Recognition of a mycobacterial three-helix bundle by an antibody Fv

A phenylalanine sat on one helix of the binding site, directly after an aspartate and close to a proline, a leucine and a second phenylalanine. Charged side chains flanked this nonpolar patch. The target was a three-helix bundle dimerization domain-containing protein from Mycobacteriales, possibly just one domain of it. Nothing was measured: all structures and binding effects were computational predictions.

Target: MTTDEEIRQVGHVVERLVRKHPEVAREAIAAAVHDAHSHFDGCRIRDFVPLFVERRAHEQLRSGMRTIVKMSAGAAL

Starting Fv: VH: DVQLKQSGPGLVQPSQSLSITCTVSGFSLANYAIHWVRQSPGKGLEWLGVIASGGDTEYNAAFISRLTISKDNSKSQVFFKMNSLQANDTGIYYCGRNTYTYSIKYWGQGTSVTVSS VL: DIQMTQTTSSLSASLGDRVTISCRASQDIDDFLNWYQQKPDGTVKLLIYYADNLESGVPSRFSGSGSGTDYSLTISNLEQEDIATYFCQQSWTHLFTFGGGTKLEIK

Predicted complex (target, then binder):
């Protein structure tokens, strides 16, 4: 999988998770996906990085969403 | 157009090796993973393993001791070799291209393998 | 390993019927579920990806549904060309596993 294709597939992960988590702000989902993506920078088999990213981001959203949603609202700004 | 064409023997004697070549066209093996799946009369579809775009492999644990998947990107060929075939290895063997939705969209035509007892 | 179970191995229906094929995962697979059609000649086609997305070129009478551990493939308005064996497959892990298949026959 090329780097451009990996980036594109991670973008699709964001869109799928947005549909699955209507109660969570898009920005919080994108942040969770970005954090998950950087976690796999050293992964040996890149073809599956978008899959691993989705699993990790989804787990983070299920276990910690309420806190992330508040932080991502940008209320402090 | 994406195509995967398989070659290899249809009849194999017990304890011999099975070799199948999957020749691809319409895409680069440097950019896509190739999966191997078989269908046997008693077990349906079984995933056997994958060769990643970068060349690393992963195998089903049940087959890891006797299965080797390799490729030559410049020839657009993926090589499947399984040793020590027995009667229960009879079936249809497929190569297939991984998709970004983690499915197998493009399948080879299948190689029918009979292990005569 | 994640076991995929299709408890119905064979199903008979009439032309024009609505048919539902079930698939159960041994754990939550979070919509990482694909459906395949295998024709009698051995050719295999992807129908549905990510539980409910119709693959390009597949007739709209096919649909997918479900979540968690329980998933279904529905064929509305059954046609003769739909005689095939249908397999589910999990992609929650890159170590794919398949259901045992459901053979669909026309009465």
């Amino acid at each position: 999988m090329t780097t451009d294709e990996e980036i594109r597939q991670v973008g699709h992960v964001v869109e799928r998770l947005v549909r699955k988590h209507p109660e969570v702000a898009r920005e919080a989902i994108a942040a969770a996906v970005h954090d998950a993506h950087s976690h796999f920078d050293g992964c040996r088999i890149r073809d599956f990085v978008p899959l691993f990213v989705e699993r990790r981001a989804h787990e983070q959203l299920r276990s910690g969403m309420r806190t992330i949603v508040k932080m991502s609202a940008g209320a402090a700004l | 157009d994406v195509q995967l064409k398989q070659s290899g023997p249809g009849l194999v004697q017990p304890s011999q090796s099975l070799s199948i070549t999957c020749t691809v066209s319409g895409f680069s093996l440097a950019n896509y993973a190739i999966h191997w799946v078989r269908q046997s009369p008693g077990k349906g579809l079984e995933w056997l393993g994958v060769i990643a775009s970068g060349g690393d492999t992963e195998y089903n644990a049940a087959f890891i001791s006797r299965l080797t998947i390799s490729k030559d990107n410049s020839k657009s060929q993926v090589f499947f070799k399984m040793n020590s075939l027995q009667a229960n290895d009879t079936g249809i063997y497929y190569c297939g291209r991984n998709t970004y939705t983690y499915s197998i969209k493009y399948w080879g035509q299948g190689t029918s393998v009979t292990v005569s007892s | 390993d994640i076991q995929m179970t299709q408890t119905t191995s064979s199903l008979s229906a009439s032309l024009g019927d609505r048919v539902t094929i079930s698939c159960r995962a041994s754990q939550d697979i979070d919509d990482f579920l694909n459906w395949y059609q295998q024709k009698p000649d051995g050719t295999v086609k992807l129908l549905i990806y990510y539980a409910d997305n119709l693959e390009s070129g597949v007739p709209s009478r096919f649909s997918g549904s479900g979540s968690g551990t329980d998933y279904s493939l529905t064929i509305s308005n059954l046609e003769q060309e739909d005689i095939a064996t249908y397999f589910c497959q999990q992609s929650w892990t890159h170590l794919f596993t398949f259901g045992g298949g459901t053979k669909l026959e026309i009465k």

Residues are numbered sequentially along each chain. H: and L: mark the antibody's heavy and light chains, and unprefixed residues belong to the target. Each round was compared with the parent, the best design up to that point.

Round 1 substituted H to Q at position L:94, in CDR-L3, where the histidine packed against F48 and F52. Applied to the parent, this was predicted to be detrimental to binding. No reliable pose emerged, but a flexible amide may have been a poor replacement for a flat ring beside two phenylalanines.

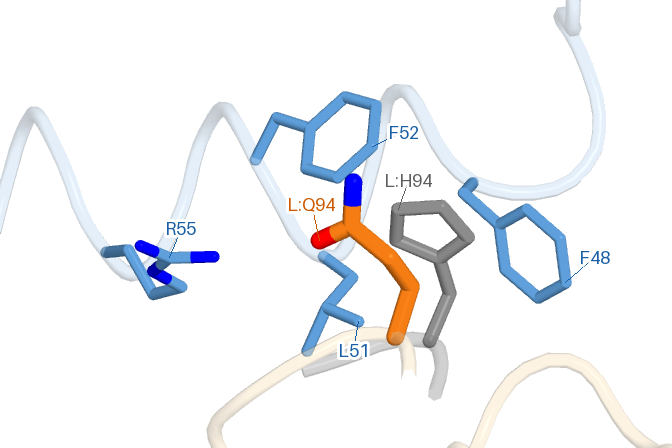
H to Q at L:94, overlaid on the parent's pose near F48, L51, F52 and R55, with the old side chain gray, the new one orange and target residues blue. These views use one predicted model apiece and draw its polar contacts as dashes; the text follows the consensus of the predictions, so the two can differ.

Round 2 combined V to A at position H:50 with Y to H at position H:102. The valine, in CDR-H2, touched F48. The tyrosine, in CDR-H3, lay against F48, P50 and L51 and hydrogen-bonded to the L51 backbone. Following these substitutions, the Fv was expected to bind about as tightly as the parent, which was kept. The alanine only grazed F48, while the histidine still packed on P50 and L51 and bonded to E54. H:Y100 also reached H12 and R16, so new contacts may have offset the losses.

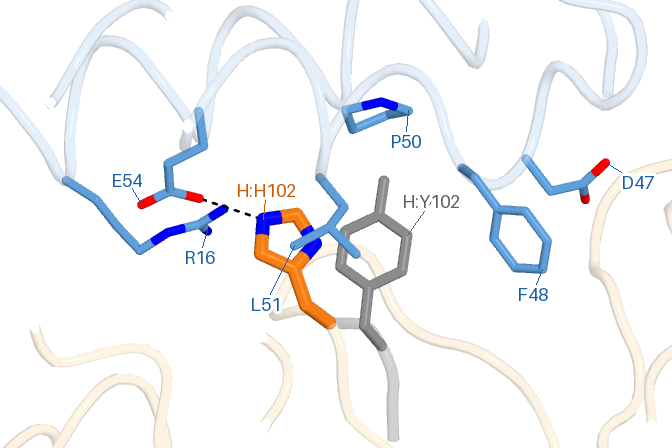
Y to H at H:102, with R16, D47, F48, P50, L51 and E54.

Round 3 substituted Y to D at position H:102, replacing the same ring over F48, P50 and L51. With aspartate in place, predicted binding fell sharply. The complex could not be modelled with confidence. A short carboxylate would cover little of this nonpolar surface and would bring negative charge near D47.

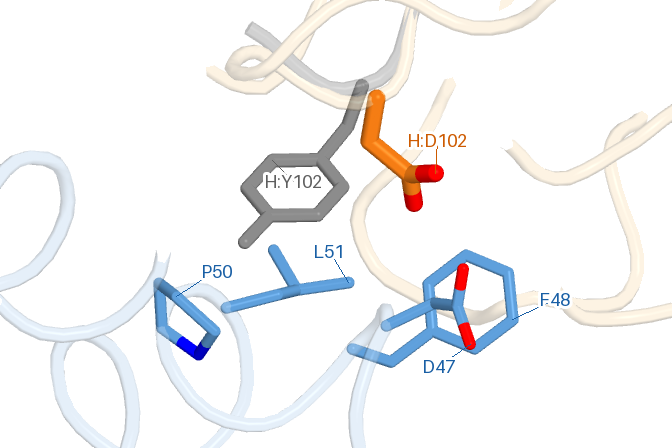
Y to D at H:102, overlaid on the parent's pose near D47, F48, P50 and L51.

Round 4 substituted Y to L at position L:50, in CDR-L2, where the tyrosine packed on R16 and hydrogen-bonded to E54. Introduced into the parent, leucine was a neutral change for computed binding and was not retained. It preserved the packing but lost the bond, which was apparently dispensable.

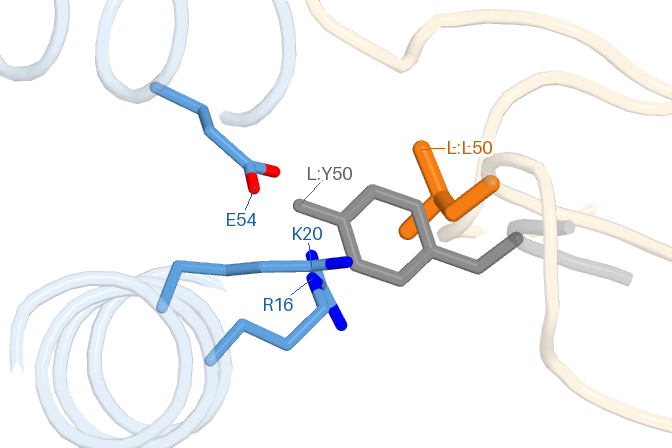
Y to L at L:50, with R16, K20 and E54.

Round 5 paired A to W at position H:52, which rested on I45, with Y to V at position H:102, over the nonpolar patch. The pair was predicted to be detrimental and gave no dependable pose. Tryptophan may have crowded I45, or valine may have been too short to replace the ring; the two effects could not be separated.

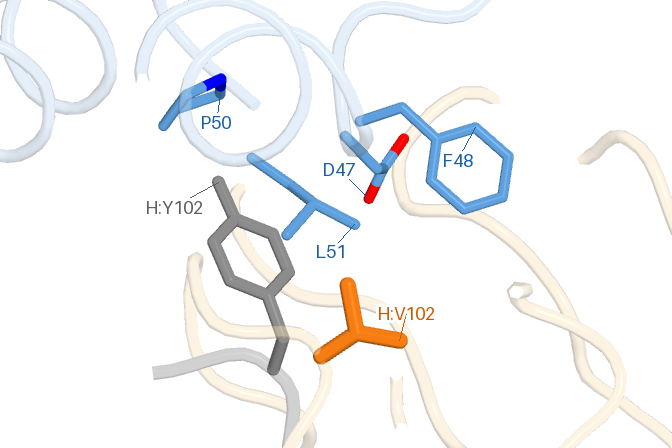
Y to V at H:102, with D47, F48, P50 and L51.

Round 6 substituted A to K at position H:33, in CDR-H1. The alanine packed on D47 and bonded to it through its own backbone. Following the substitution, the Fv was expected to bind less tightly, and its placement became uncertain. Lysine could in principle pair with D47, but there was probably too little room for it.

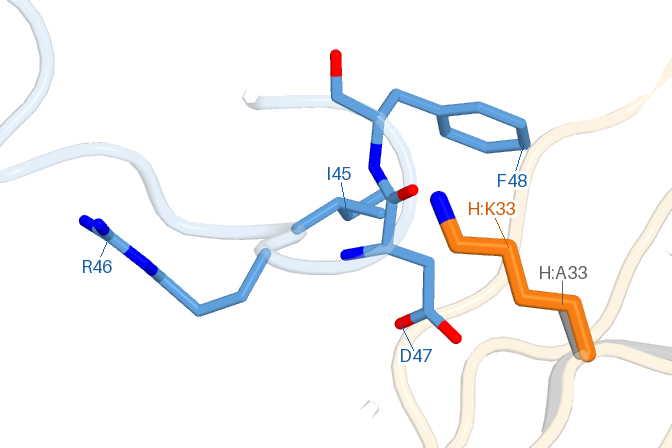
A to K at H:33, overlaid on the parent's pose near I45, R46, D47 and F48.

Round 7 substituted N to Q at position H:98, a CDR-H3 residue with no consistent target contact. With glutamine in place, predicted binding rose, and this design became the parent. The longer side chain just reached D47 and F48. It may have filled a small gap, although such light contact did not fully explain the gain.

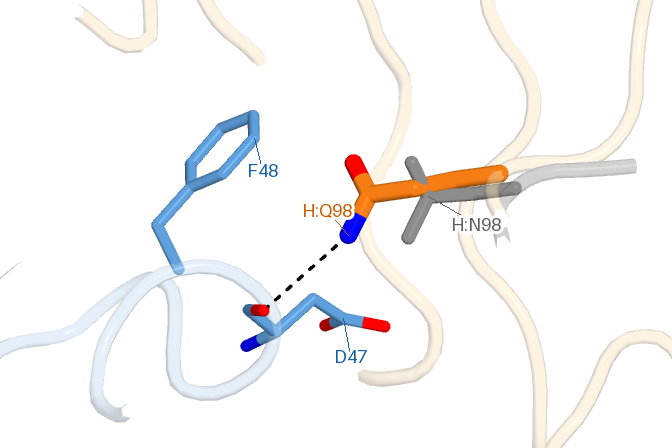
N to Q at H:98, with D47 and F48.

Round 8 revisited H to Q at position L:94, the residue against F48 and F52. Introduced into the new parent, it was a large setback for predicted binding. Again no trustworthy pose was found, strengthening the inference that histidine suited this position better than glutamine.

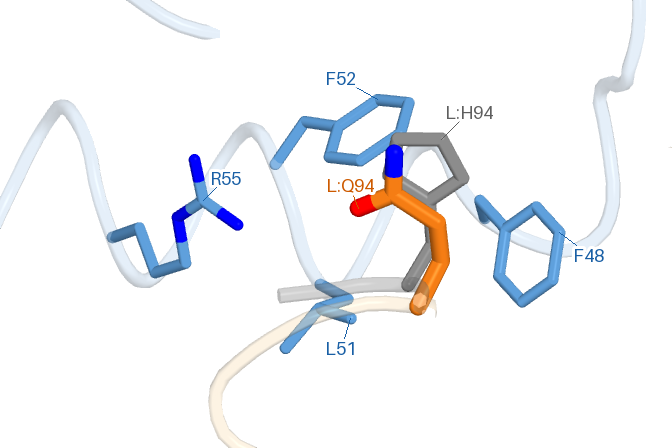
H to Q at L:94, with F48, L51, F52 and R55.

Round 9 combined G to Q at position H:54 with T to I at position L:93. The glycine skimmed D47, and the threonine lightly touched L51 and R55. Together, the substitutions were predicted to be strongly detrimental, and they left the pose unresolved. Glycine permits backbone turns that other residues resist, so its loss was a plausible cause, though this round could not assign blame.

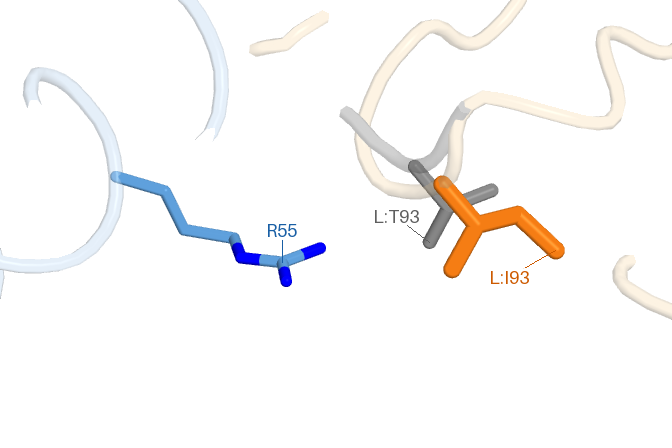
T to I at L:93, with R55.

Round 10 combined N to D at position H:31 with F to H at position L:32. The asparagine, in CDR-H1, shared a backbone hydrogen bond with M1, and the phenylalanine, in CDR-L1, packed on L51 and E54. Following these substitutions, the Fv was expected to bind much more tightly, and it became the parent. The aspartate kept the backbone bond. The histidine both packed on E54 and hydrogen-bonded to it, although L:D30 now lay close to that like charge. A polar ring plausibly suited the glutamate better, but neither substitution was tested alone.

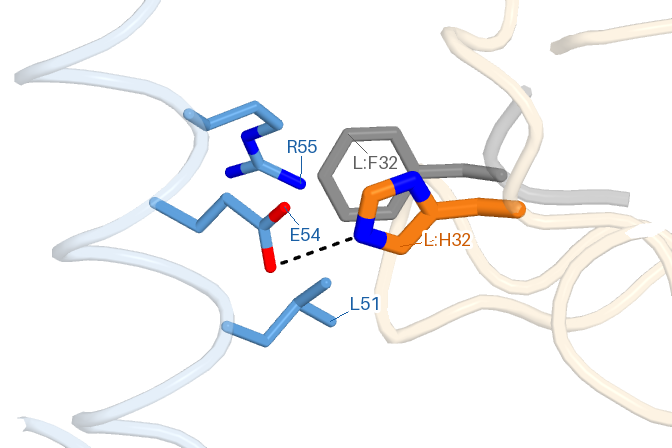
F to H at L:32, with L51, E54 and R55.

Round 11 substituted T to I at position L:93 by itself, at the fringe of L51 and R55. With isoleucine in place, computed binding stayed level, and the parent stood. The new side chain only brushed R55. L:W92 gained packing on L51 and E54, perhaps compensating as L:H32 lost its packing on E54 and L:H94 its hold on F48 and F52. This pointed toward H:54 as the trouble in round 9, although the parents differed.

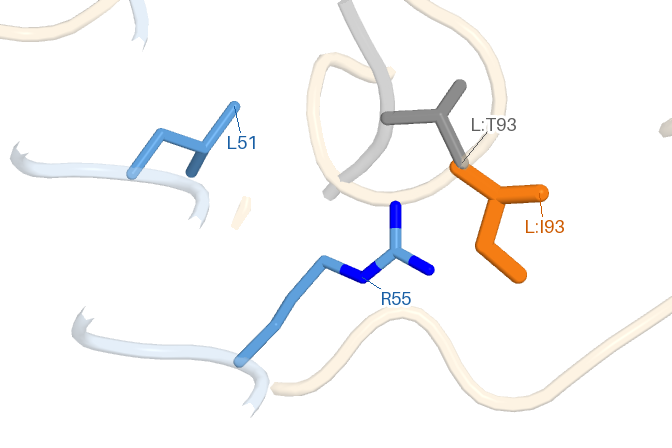
T to I at L:93, with L51 and R55.

Round 12 substituted Y to N at position H:102. In this parent, the tyrosine packed on F48 and L51 and bonded to the backbones of D47 and L51. Introduced here, asparagine was a large setback for predicted binding. It made only glancing contact with those residues, though H:Q98 settled against F48. Because asparagine is uncharged, the result suggested that loss of the ring was costly even without charge repulsion.

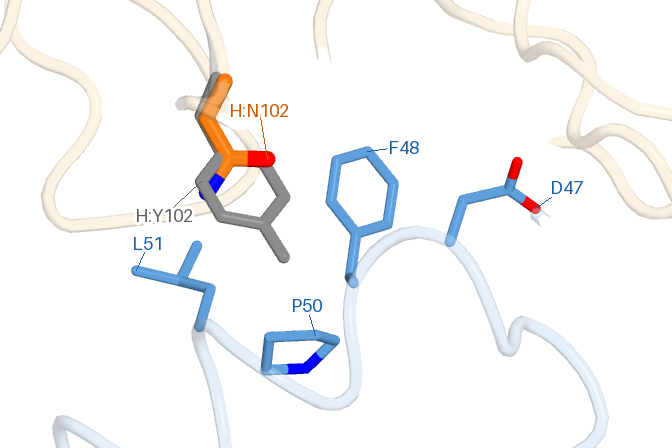
Y to N at H:102, with D47, F48, P50 and L51.

Round 13 paired Y to F at position H:102, the same ring with its bonds to D47 and L51, with W to F at position L:92. The tryptophan packed on R55 and H58 and bonded to R55 through its backbone. The pair was predicted to be detrimental. H:F102 covered F48, P50 and L51 without hydrogen bonds, L:F92 retained only the packing on R55, and L:H32 lost its bond to E54. Nonpolar contact apparently could not make up for these losses, though neither substitution could be singled out.

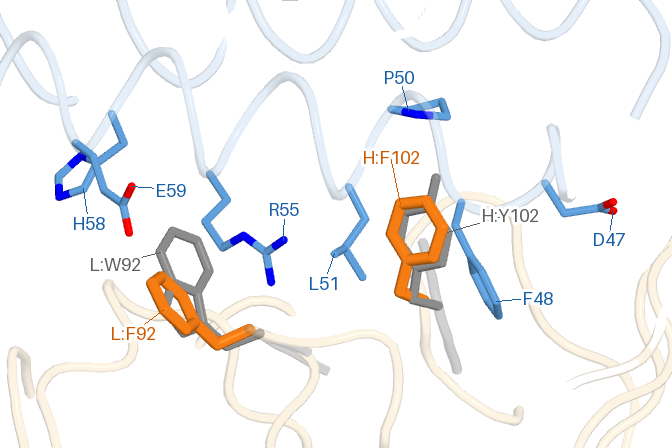
Y to F at H:102 and W to F at L:92, with D47, F48, P50, L51, R55, H58 and E59.

Round 14 combined D to E at position H:31, backbone-bonded to M1, with V to I at position H:50, against F48. Following these substitutions, the Fv was expected to bind about as tightly as the parent, and neither was carried forward. Both contacts persisted, and the glutamate also touched T2. Each position seemed to accommodate an extra carbon.

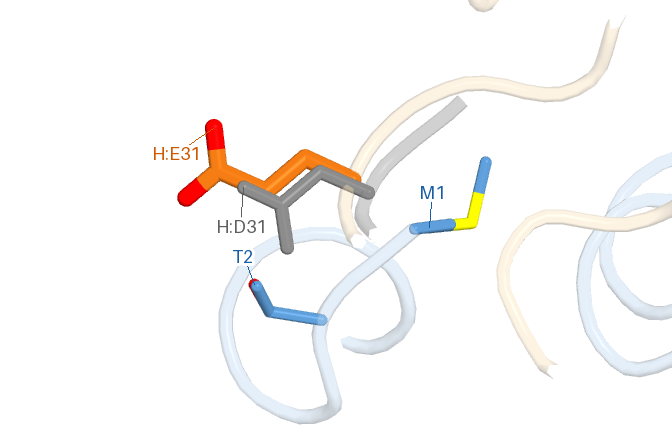
D to E at H:31, with M1 and T2.

Round 15 substituted Y to N at position H:32, where the tyrosine made faint contact with M1 and D47. With asparagine in place, predicted binding stayed level, and the parent was kept. The contacts remained faint, and H:D31 gained packing on T2. This ring evidently contributed little.

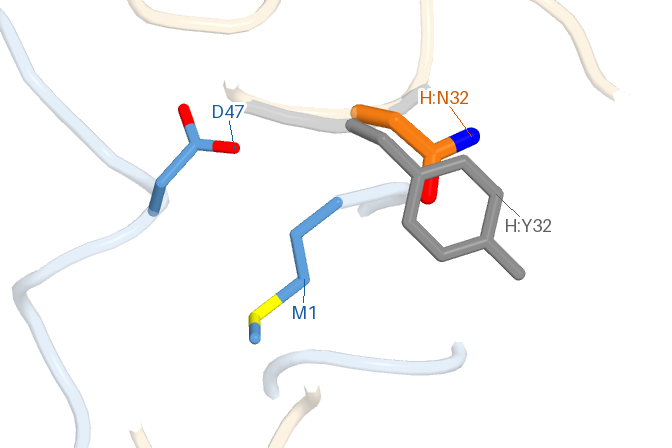
Y to N at H:32, with M1 and D47.

The best design came from round 10 and carried N to Q at H:98, N to D at H:31 and F to H at L:32. It was predicted to bind far better than the starting Fv, with a confidently modelled interface.

Final Fv: VH: DVQLKQSGPGLVQPSQSLSITCTVSGFSLADYAIHWVRQSPGKGLEWLGVIASGGDTEYNAAFISRLTISKDNSKSQVFFKMNSLQANDTGIYYCGRQTYTYSIKYWGQGTSVTVSS VL: DIQMTQTTSSLSASLGDRVTISCRASQDIDDHLNWYQQKPDGTVKLLIYYADNLESGVPSRFSGSGSGTDYSLTISNLEQEDIATYFCQQSWTHLFTFGGGTKLEIK

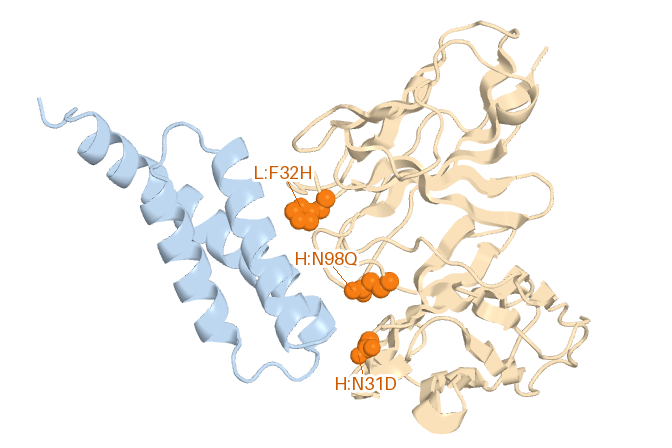
The final complex, with the target pale blue, the Fv pale orange and the side chains that differ from the start as orange spheres.

The predictions favored rings with a polar group around the patch formed by F48, P50, L51 and F52. At H:102 this meant tyrosine, with histidine tolerated in one paired substitution, and at L:94 histidine rather than glutamine. Glutamine was preferred to asparagine at H:98, beside D47 and F48. Toward the charged flank, the best design placed histidine at L:32 against E54, tryptophan at L:92 against R55 and H58, and aspartates at L:30 and L:31 against K20, though none of these was varied alone. H:S53 hydrogen-bonded to M1 and D47, and the backbone of H:31 to M1.

The predictions argued against short polar side chains at H:102, lysine at H:33 and, less certainly, added bulk at H:52 and H:54. They allowed more freedom at H:32, H:50, L:50 and L:93, where the substitutions offered little to gain.